# Antibody variants against mouse histone H1.9

The target is the H15 domain of mouse histone H1.9: RKPTMSYVILKTLADKRVHNCVSLATLKKAVSITGYNMTHNTWRFKRVLQNLLDKGMIMHVTCCKGASGSLCLCK

The starting antibody Fv, numbered sequentially along each chain: VH: QVQLVQSGAEVKKPGASVKVSCKASGYLFTSYAIHWVRQAPGQGLEWMGYISLLPGEIKYNEKFKGKATMTSDTSASTAYMELSSLRSDDTAVYYCARALFIFTSELAYWGQGTTVTVSS VL: DIVMTQSPSTLSASVGDRVTITCKASQSIDIYLAWYQQKPGKAPKLLISDATKLQSGVPSRFSGSGSGTEFTLTISSLQPDDFATYFCQQYYSELATFGQGTKLEIK

Predicted starting complex, target first:
Amino acid sequence: RKPTMSYVILKTLADKRVHNCVSLATLKKAVSITGYNMTHNTWRFKRVLQNLLDKGMIMHVTCCKGASGSLCLCK
Amino acid sequence: QVQLVQSGAEVKKPGASVKVSCKASGYLFTSYAIHWVRQAPGQGLEWMGYISLLPGEIKYNEKFKGKATMTSDTSASTAYMELSSLRSDDTAVYYCARALFIFTSELAYWGQGTTVTVSS
Amino acid sequence: DIVMTQSPSTLSASVGDRVTITCKASQSIDIYLAWYQQKPGKAPKLLISDATKLQSGVPSRFSGSGSGTEFTLTISSLQPDDFATYFCQQYYSELATFGQGTKLEIK
Repeated sequence: RKPTMSYVILKTLADKRVHNCVSLATLKKAVSITGYNMTHNTWRFKRVLQNLLDKGMIMHVTCCKGASGSLCLCK
Repeated sequence: QVQLVQSGAEVKKPGASVKVSCKASGYLFTSYAIHWVRQAPGQGLEWMGYISLLPGEIKYNEKFKGKATMTSDTSASTAYMELSSLRSDDTAVYYCARALFIFTSELAYWGQGTTVTVSS
Repeated sequence: DIVMTQSPSTLSASVGDRVTITCKASQSIDIYLAWYQQKPGKAPKLLISDATKLQSGVPSRFSGSGSGTEFTLTISSLQPDDFATYFCQQYYSELATFGQGTKLEIK
């Protein structure tokens, strides 16, 4: 029995040992480590993220990475 | 305010190619997908696909695989769609659009459209 | 692919009429349906998202209802400005699809 994607995402963002903001790639990796096949679950992952954004449980910012920055998600 | 400004009308002969541009402003370009939608004269809307820079994904409607190629230039905040091996039935208005939210596909912001005419 | 079927294809009505346009999905799409208005020579305009959520600046005479496989767009009192073609669109799957459109003609 594996945790839901939303739980993993929220737990990763709540981890006091890391920044409150992480890249989309870091969140995707955290979900993958728990056993989700992300090749088959990318759309579901996006749906979960959008639902969390809509509920105000997370927010998005630009964080510094590459030429134009990257999308980061924060608690 | 979010704006999508497309390149001008094109007239092409069969067999040629065309590249339509869509310049975005008023939002973080790399965070949202750009969708492309086709409308043949007097016809309905056909979703062609999207290009998403984060997480770096391109998705095509199967009907347009091999016909359409979507690219982008993040430094110019511009998305492109190239149509190859043009035929008369590729005559249409081509729209770029952006969804209301980062991870959804209800299309809230639209370019003005680019008319591509393919005639002998 | 999720097929979206609109009815009717053409609708004639008078100013002041209540009009209803129906959109059916070939499988459940939950609430993930949008409605668009398109006037000749113009880009589509998003009217309603998530089946029922009226977009900013859209007159309150427009409303949406439904979930699952059946959805309706209602204009409670038709105005001359509402002459247009209306499209539904599902965004439940990553492969979005549009209905074929309903042309609303004012008598």

All structures and binding effects here are computed, not measured.

## Heavy-chain Pro55Leu, light-chain Tyr92Asp

Does this variant hold the target more tightly than the starting design?

Prediction: Seemingly not; its grip probably loosens. The mutations put a more flexible residue in CDR-H2 and an acid in CDR-L3. Neither design docks reliably, so contacts offer no explanation. The starting design remains the running best.

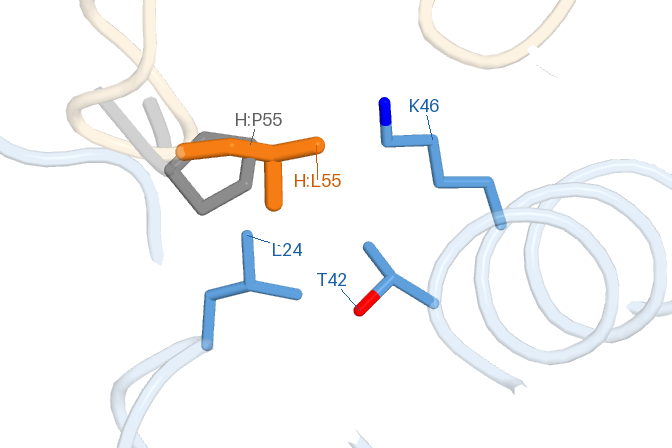
Heavy-chain Pro55Leu with target Leu24, Thr42 and Lys46; old side chains are gray, new ones orange and target residues blue. The close-ups each come from a single predicted structure, whose polar contacts are dashed; only those that persist from model to model count as bonds in the text.

## Light-chain Glu94Val

Which direction does binding move with Glu94Val?

Prediction: Downward. A small hydrophobic side chain replaces an acid in CDR-L3, but without a trustworthy pose the cause is unclear. Glu94 stays.

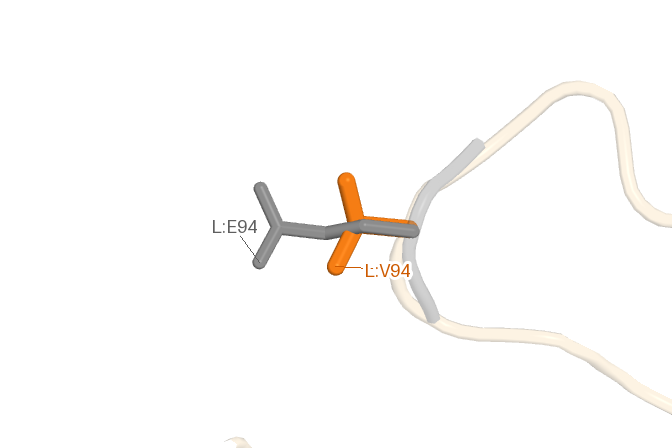
Light-chain Glu94Val, with the old binder laid onto the new pose and no target residue close enough to draw.

## Heavy-chain Leu54Phe and Thr104Gln, light-chain Glu94Trp

Is binding preserved, improved or reduced following these mutations?

Prediction: Reduced. Side chains grow in CDR-H2, CDR-H3 and CDR-L3, and the antibody's placement is still too uncertain to blame any one of them. None is kept.

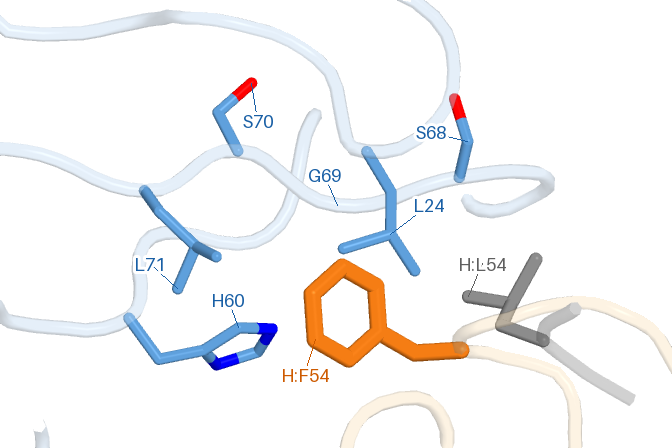
Heavy-chain Leu54Phe with target Leu24, His60 and Ser68 through Leu71.

## Light-chain Tyr92Asn and Ser93Asp

Would you keep this variant or drop it?

Prediction: Keep it; binding improves, making this the running best. A credible pose now appears, with CDR-L3 Asn92 grazing target Trp43 and Arg47, while Asp93 makes no lasting contact. A less bulky, more acidic loop may suit the nearby arginine, though the two mutations cannot be separated.

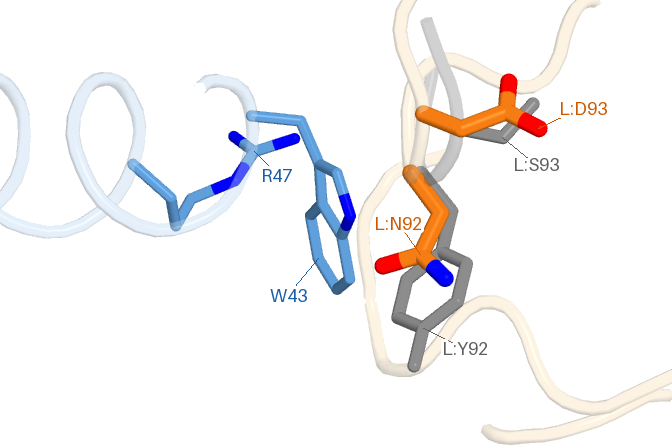
Light-chain Tyr92Asn and Ser93Asp with target Trp43 and Arg47.

## Heavy-chain Phe103Trp and Thr104Val

Is this variant expected to be the better binder?

Prediction: No, worse. In the running best, CDR-H3 Phe103 nestles among target Leu24, Lys46, Leu49, Gln50 and Leu53, and its backbone hydrogen-bonds to Gln50, which heavy-chain Thr104 also touches. The variant loses its reliable pose and is dropped. Tryptophan may be too large here, or threonine's hydroxyl may be missed.

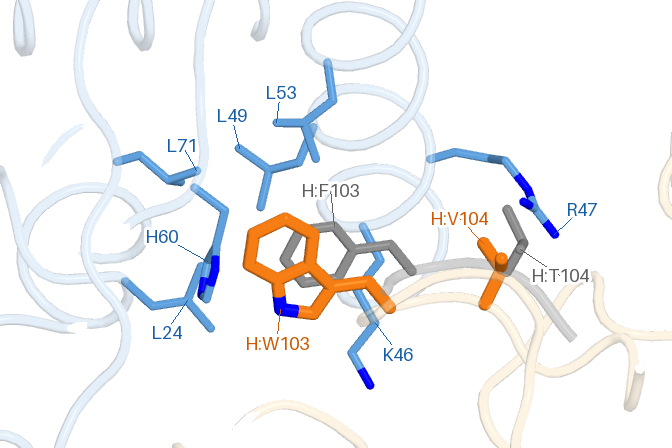
Heavy-chain Phe103Trp and Thr104Val with target residues including Leu24, Lys46, Leu49 and Leu53.

## Heavy-chain Ser31Phe, light-chain Tyr91Trp

Is this pair a good idea or a bad idea for binding?

Prediction: A bad idea; binding drops. Beforehand, CDR-H1 Ser31 brushes target Leu71, and the backbone of CDR-L3 Tyr91 hydrogen-bonds to target Arg47. Afterward the docking is uncertain, perhaps because a large new ring crowds the interface. Both mutations are discarded.

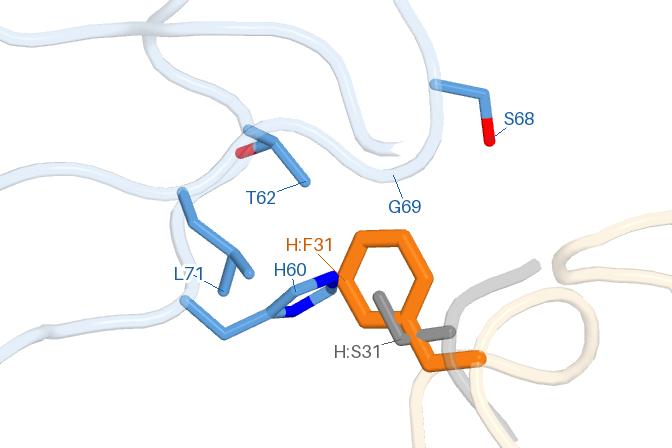
Heavy-chain Ser31Phe with target His60, Thr62, Ser68, Gly69 and Leu71.

## Heavy-chain Pro55Trp, light-chain Asn92Trp

Does the double-tryptophan variant hold on more tightly?

Prediction: Seemingly not; its grip stays similar. Heavy-chain Trp55 reaches target Leu24, Phe45 and Lys46, where proline has no stable contact. Light-chain Trp92 presses more fully against target Trp43 and Arg47, with a backbone hydrogen bond to the latter. Other light-chain contacts form too, but heavy-chain Phe103 loses its hydrogen bond to target Gln50, possibly offsetting the gains. The running best stands.

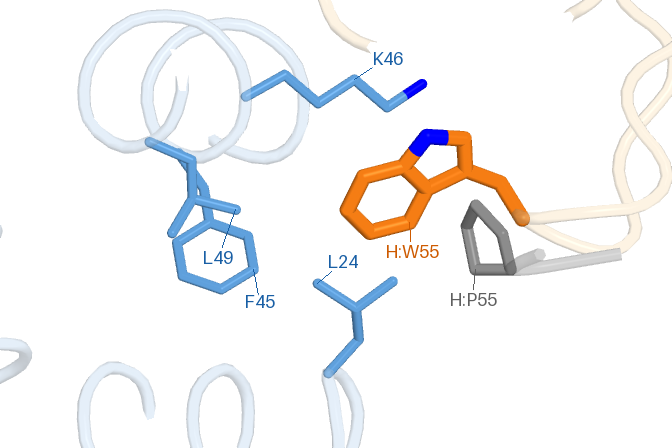
Heavy-chain Pro55Trp with target Leu24, Phe45, Lys46 and Leu49.

## Light-chain Asn92Glu and Glu94Val

Which way does binding move with these CDR-L3 mutations?

Prediction: Downward, so neither is kept. In the running best, Asn92 skims target Trp43 and Arg47 while Glu94 rests on that tryptophan; the variant has no dependable pose. Glu94Val is also unfavorable alone, making it the likelier culprit.

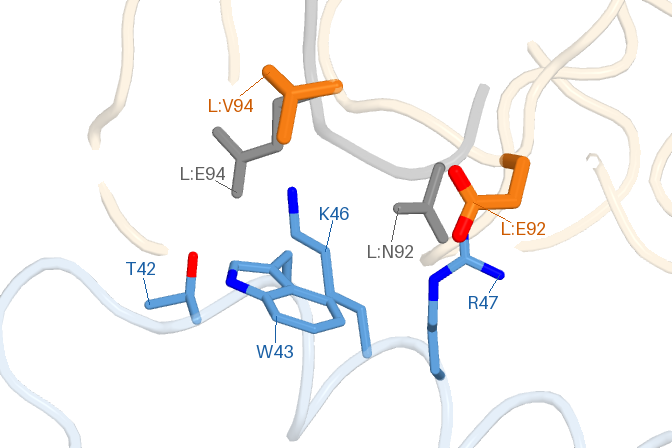
Light-chain Asn92Glu and Glu94Val with target Thr42, Trp43, Lys46 and Arg47.

## Heavy-chain Ser31Asn and Ile102Leu

Do these mutations preserve, improve or reduce binding?

Prediction: They improve it, and both join the running best. Asn31 brushes target Leu71 as serine does, and CDR-H3 Leu102 keeps isoleucine's contacts with target His60 and Leu71. Neighboring heavy-chain Phe103 now also reaches Leu71. Leucine's different branching may help the loop settle, although neither mutation is tested alone.

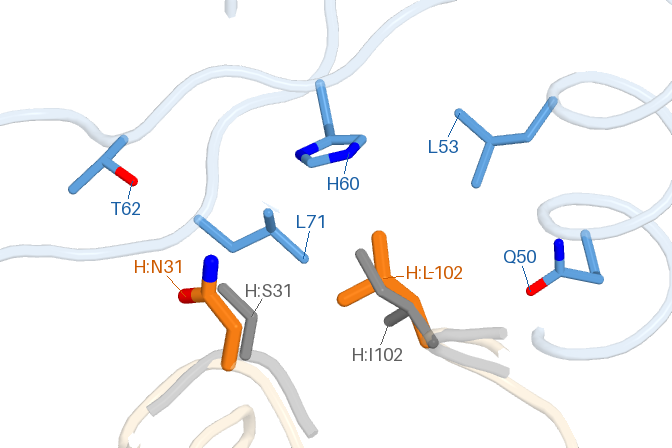
Heavy-chain Ile102Leu and Ser31Asn with target Gln50, Leu53, His60, Thr62 and Leu71.

## Heavy-chain Asn31Asp and Leu54Ala, light-chain Glu94Asp

Would you keep or drop this triple variant?

Prediction: Either way; binding hardly shifts. Heavy-chain Asp31 and Ala54 settle against target Leu71, and heavy-chain Thr30 hydrogen-bonds to the backbone of target Gly69. On the light chain, the shorter Asp94 only grazes target Trp43, and Asn92 loses the hydrogen bonds it makes to target Arg47 in the running best. Gains and losses may cancel, and the variant is set aside.

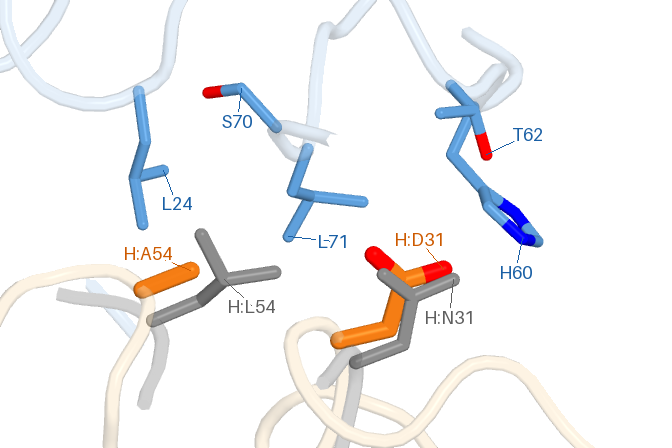
Heavy-chain Leu54Ala and Asn31Asp with target Leu24, His60, Thr62, Ser70 and Leu71.

## Heavy-chain Leu54Ala

Is the variant with Leu54Ala alone expected to bind better?

Prediction: Yes, and it becomes the running best. In CDR-H2, leucine's glancing contact with target Leu24 gives way to alanine lying against target Leu71. The smaller side chain may allow a closer approach. This suggests that its companion mutations in the previous variant mask a benefit.

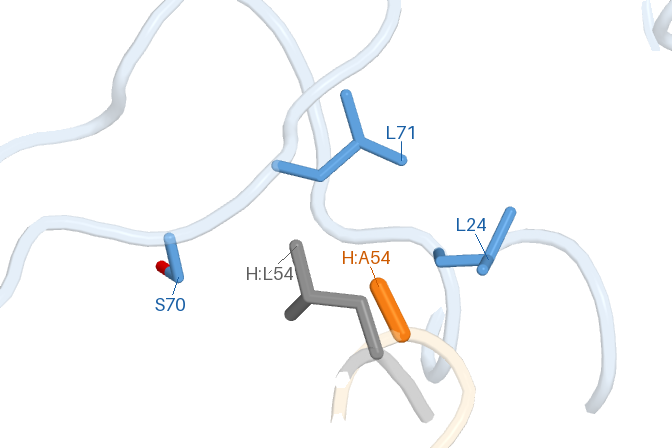
Heavy-chain Leu54Ala with target Leu24, Ser70 and Leu71.

## Light-chain Tyr32Trp and Tyr91Met

Is replacing these tyrosines a good or bad idea for binding?

Prediction: Bad; binding falls, and both tyrosines stay. CDR-L1 Trp32 lies against target Arg47 as tyrosine does, while position 91 trades a faint touch on target Trp43 for a backbone hydrogen bond to Arg47. Despite added packing elsewhere, heavy-chain Tyr50 loses its hydrogen bond to target Lys46 and heavy-chain Pro55 leaves target Leu24, which may explain the decline.

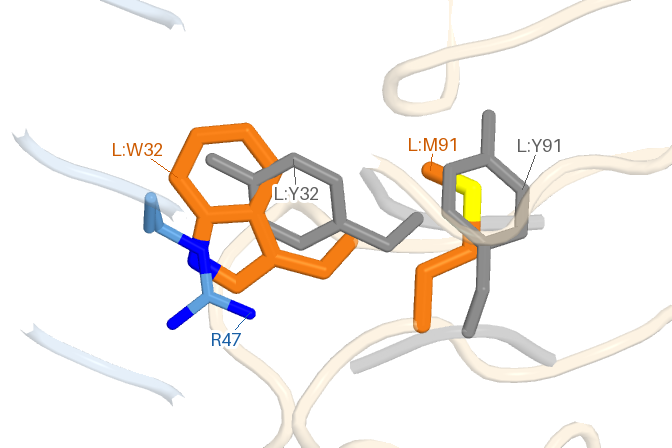
Light-chain Tyr32Trp and Tyr91Met with target Arg47.

## Heavy-chain Tyr50Asp, light-chain Tyr32Gln and Asp93Ile

Does this variant grip the target more tightly?

Prediction: Seemingly not; its grip loosens greatly, and it is dropped. The mutations remove the heavy-chain tyrosine that hydrogen-bonds to target Lys46, the light-chain ring against target Arg47 and an acid near target Trp43. No convincing pose remains. Aromatic rings pair well with long cationic side chains, so losing the tyrosines is a plausible cause.

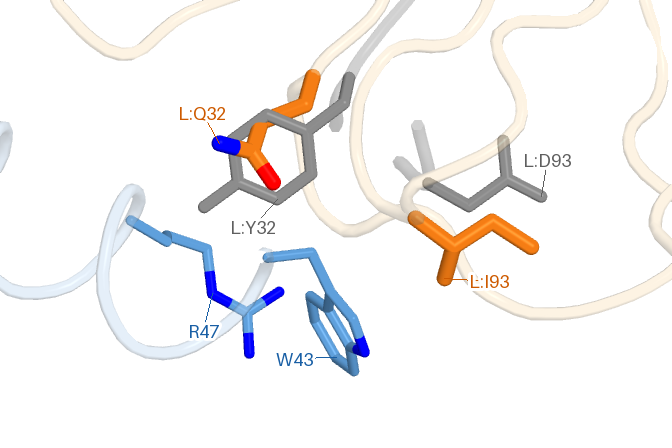
Light-chain Tyr32Gln and Asp93Ile with target Trp43 and Arg47.

## Heavy-chain Pro55Leu and Phe101Lys, light-chain Asn92Asp

Which direction does binding take with these mutations?

Prediction: Sharply upward, and all three enter the running best. CDR-H3 Lys101 retains phenylalanine's packing against target Gln50 and adds a salt bridge to target Asp54. Light-chain position 92 switches its backbone hydrogen bond from target Trp43 to Arg47, with which it also forms a salt bridge. Heavy-chain Leu55 contacts target Phe45 and Lys46, where proline contacts Leu24 and Lys46. The matched charges plausibly drive the gain, but this variant cannot divide the credit.

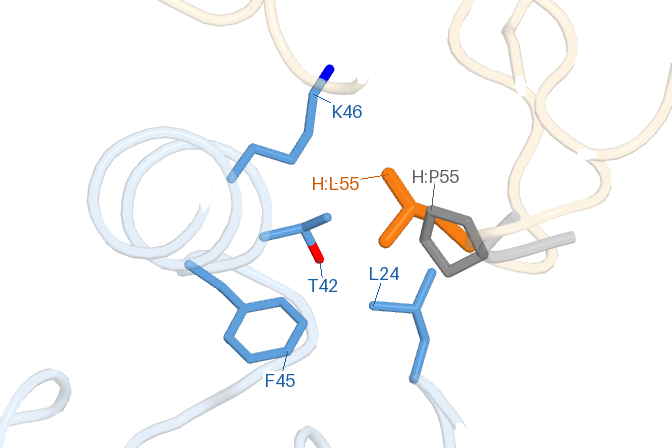
Heavy-chain Pro55Leu with target Leu24, Thr42, Phe45 and Lys46.

## Light-chain Asp93Ser

Is binding preserved, improved or reduced following Asp93Ser?

Prediction: Preserved. Aspartate only skims target Trp43 and Arg47, and serine skims Trp43, so this charge appears dispensable. Elsewhere, heavy-chain Ala54 gains packing against target Leu71 as heavy-chain Leu28 leaves target Thr62. The running best retains Asp93.

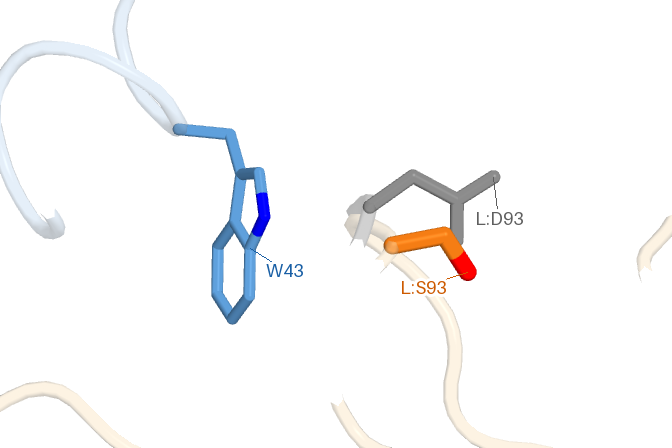
Light-chain Asp93Ser with target Trp43.

## Heavy-chain Leu28Ser and Ala54Leu

Is this a variant to keep or to drop?

Prediction: Either; binding stays level, and the running best is unchanged. CDR-H1 position 28 exchanges packing against target Thr62 for a hydrogen bond to the backbone of target Gly69. Leu54 meets target Leu24 more fully than alanine does, while heavy-chain Phe103 loses target Leu71. Ser28 may compensate for the lost alanine, or alanine's advantage may depend on its neighbors.

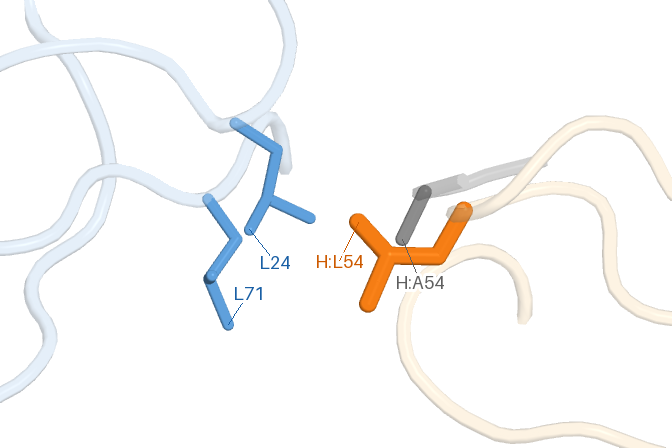
Heavy-chain Ala54Leu with target Leu24 and Leu71.

## Light-chain Asp92Thr, Asp93Glu and Glu94Trp

Is this CDR-L3 variant expected to be the better binder?

Prediction: No, comparable, and it is not carried forward. Thr92 keeps the backbone hydrogen bond to target Arg47 but gives up the salt bridge. Glu93 grazes target Trp43, and Trp94 rests on it as glutamate does. New heavy-chain contacts, from Asn31 to the backbone of target Leu71 and from Leu55 to target Thr42, may compensate, or the salt bridge may contribute little.

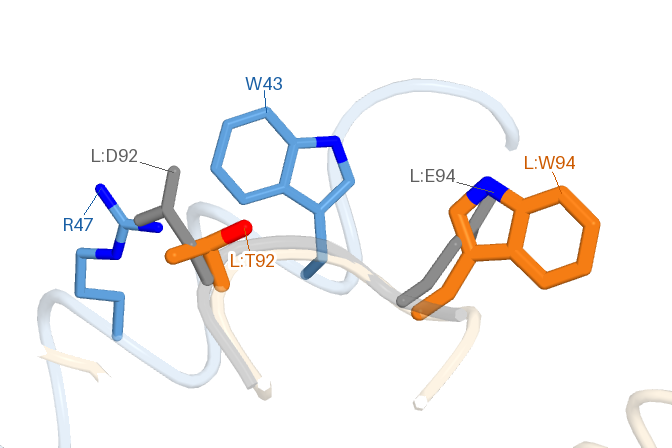
Light-chain Asp92Thr and Glu94Trp with target Trp43 and Arg47.

## Heavy-chain Lys101His

Lys101His: good idea or bad idea for binding?

Prediction: Bad idea; binding drops, so lysine stays. Histidine still touches target Gln50, but it is shorter and mostly uncharged, and the salt bridge to target Asp54 disappears. Light-chain Glu94 also loses its packing against target Trp43. This single mutation supports the inference that the charge pair at Asp54 matters.

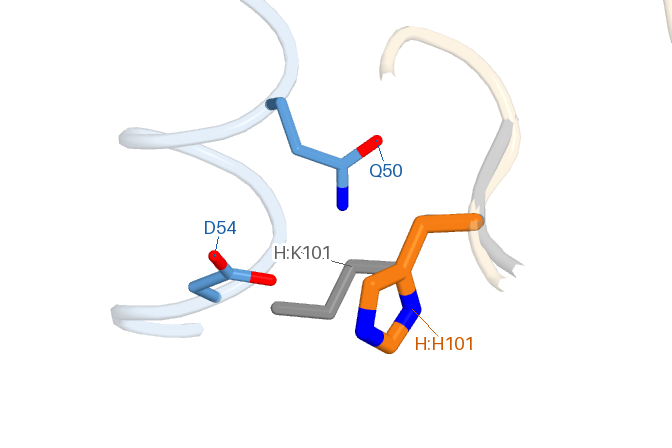
Heavy-chain Lys101His with target Gln50 and Asp54.

## Heavy-chain Lys101Asn, light-chain Tyr32Trp and Glu94Leu

Does this variant hold the target more firmly?

Prediction: Seemingly not; its grip becomes far looser, and it is discarded. The new side chains keep their predecessors' packing against target Gln50, Arg47 and Trp43, respectively. However, heavy-chain Asn101 cannot form a salt bridge with target Asp54, and light-chain Asp92 loses both its salt bridge and its hydrogen bond to target Arg47. Extra heavy-chain packing apparently cannot replace these polar links.

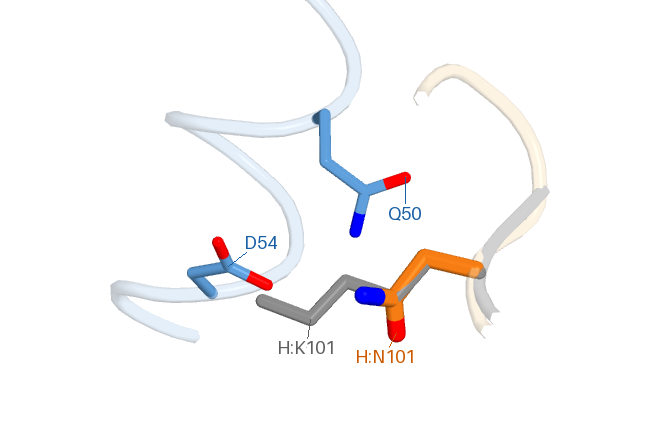
Heavy-chain Lys101Asn with target Gln50 and Asp54.

## The best design and what this target wants

The overall best design is: VH: QVQLVQSGAEVKKPGASVKVSCKASGYLFTNYAIHWVRQAPGQGLEWMGYISLALGEIKYNEKFKGKATMTSDTSASTAYMELSSLRSDDTAVYYCARALKLFTSELAYWGQGTTVTVSS VL: DIVMTQSPSTLSASVGDRVTITCKASQSIDIYLAWYQQKPGKAPKLLISDATKLQSGVPSRFSGSGSGTEFTLTISSLQPDDFATYFCQQYDDELATFGQGTKLEIK

It carries heavy-chain Ser31Asn, Leu54Ala, Pro55Leu, Phe101Lys and Ile102Leu, with light-chain Tyr92Asp and Ser93Asp. It is predicted to bind far better than the starting design, with moderate confidence in the modelled interface.

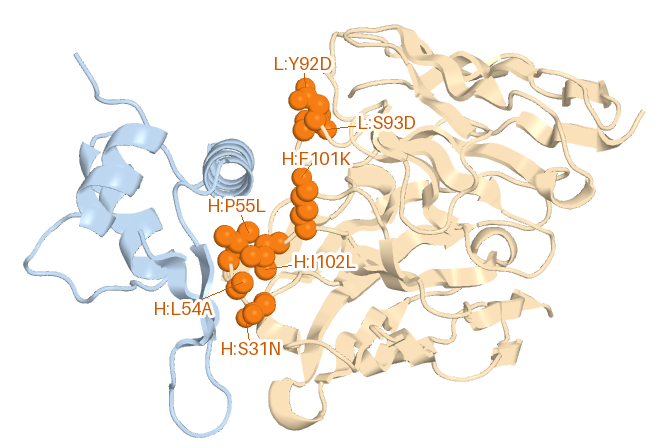
The final complex, with the target pale blue, the binder pale orange and side chains that differ from the start as orange spheres.

The predictions favor a CDR-H3 that combines hydrophobic packing with a well-placed positive charge. Heavy-chain Phe103 covers target Leu24, Leu49, Leu53 and Leu71, heavy-chain Leu102 meets target His60 and Leu71, and both backbones hydrogen-bond to target Gln50. Heavy-chain Lys101 supplies the length and charge to reach target Asp54.

Around this core, they favor tyrosines at heavy-chain 50 and light-chain 32, facing target Lys46 and Arg47, and a small polar residue at light-chain 92 whose backbone can bond to that arginine. Alanine at heavy-chain 54 helps in at least one setting, while light-chain 93 tolerates losing its charge. Context matters: heavy-chain Leu55 and light-chain Asp92 belong to the best design, yet together probably weaken the starting one in the predictions.

The predictions disfavor removing the charge at heavy-chain 101 or placing valine at light-chain 94. On the weaker evidence of combined mutations, they also disfavor enlarging heavy-chain Phe103 or replacing the interface tyrosines. Added bulk can create contacts without improving predicted binding.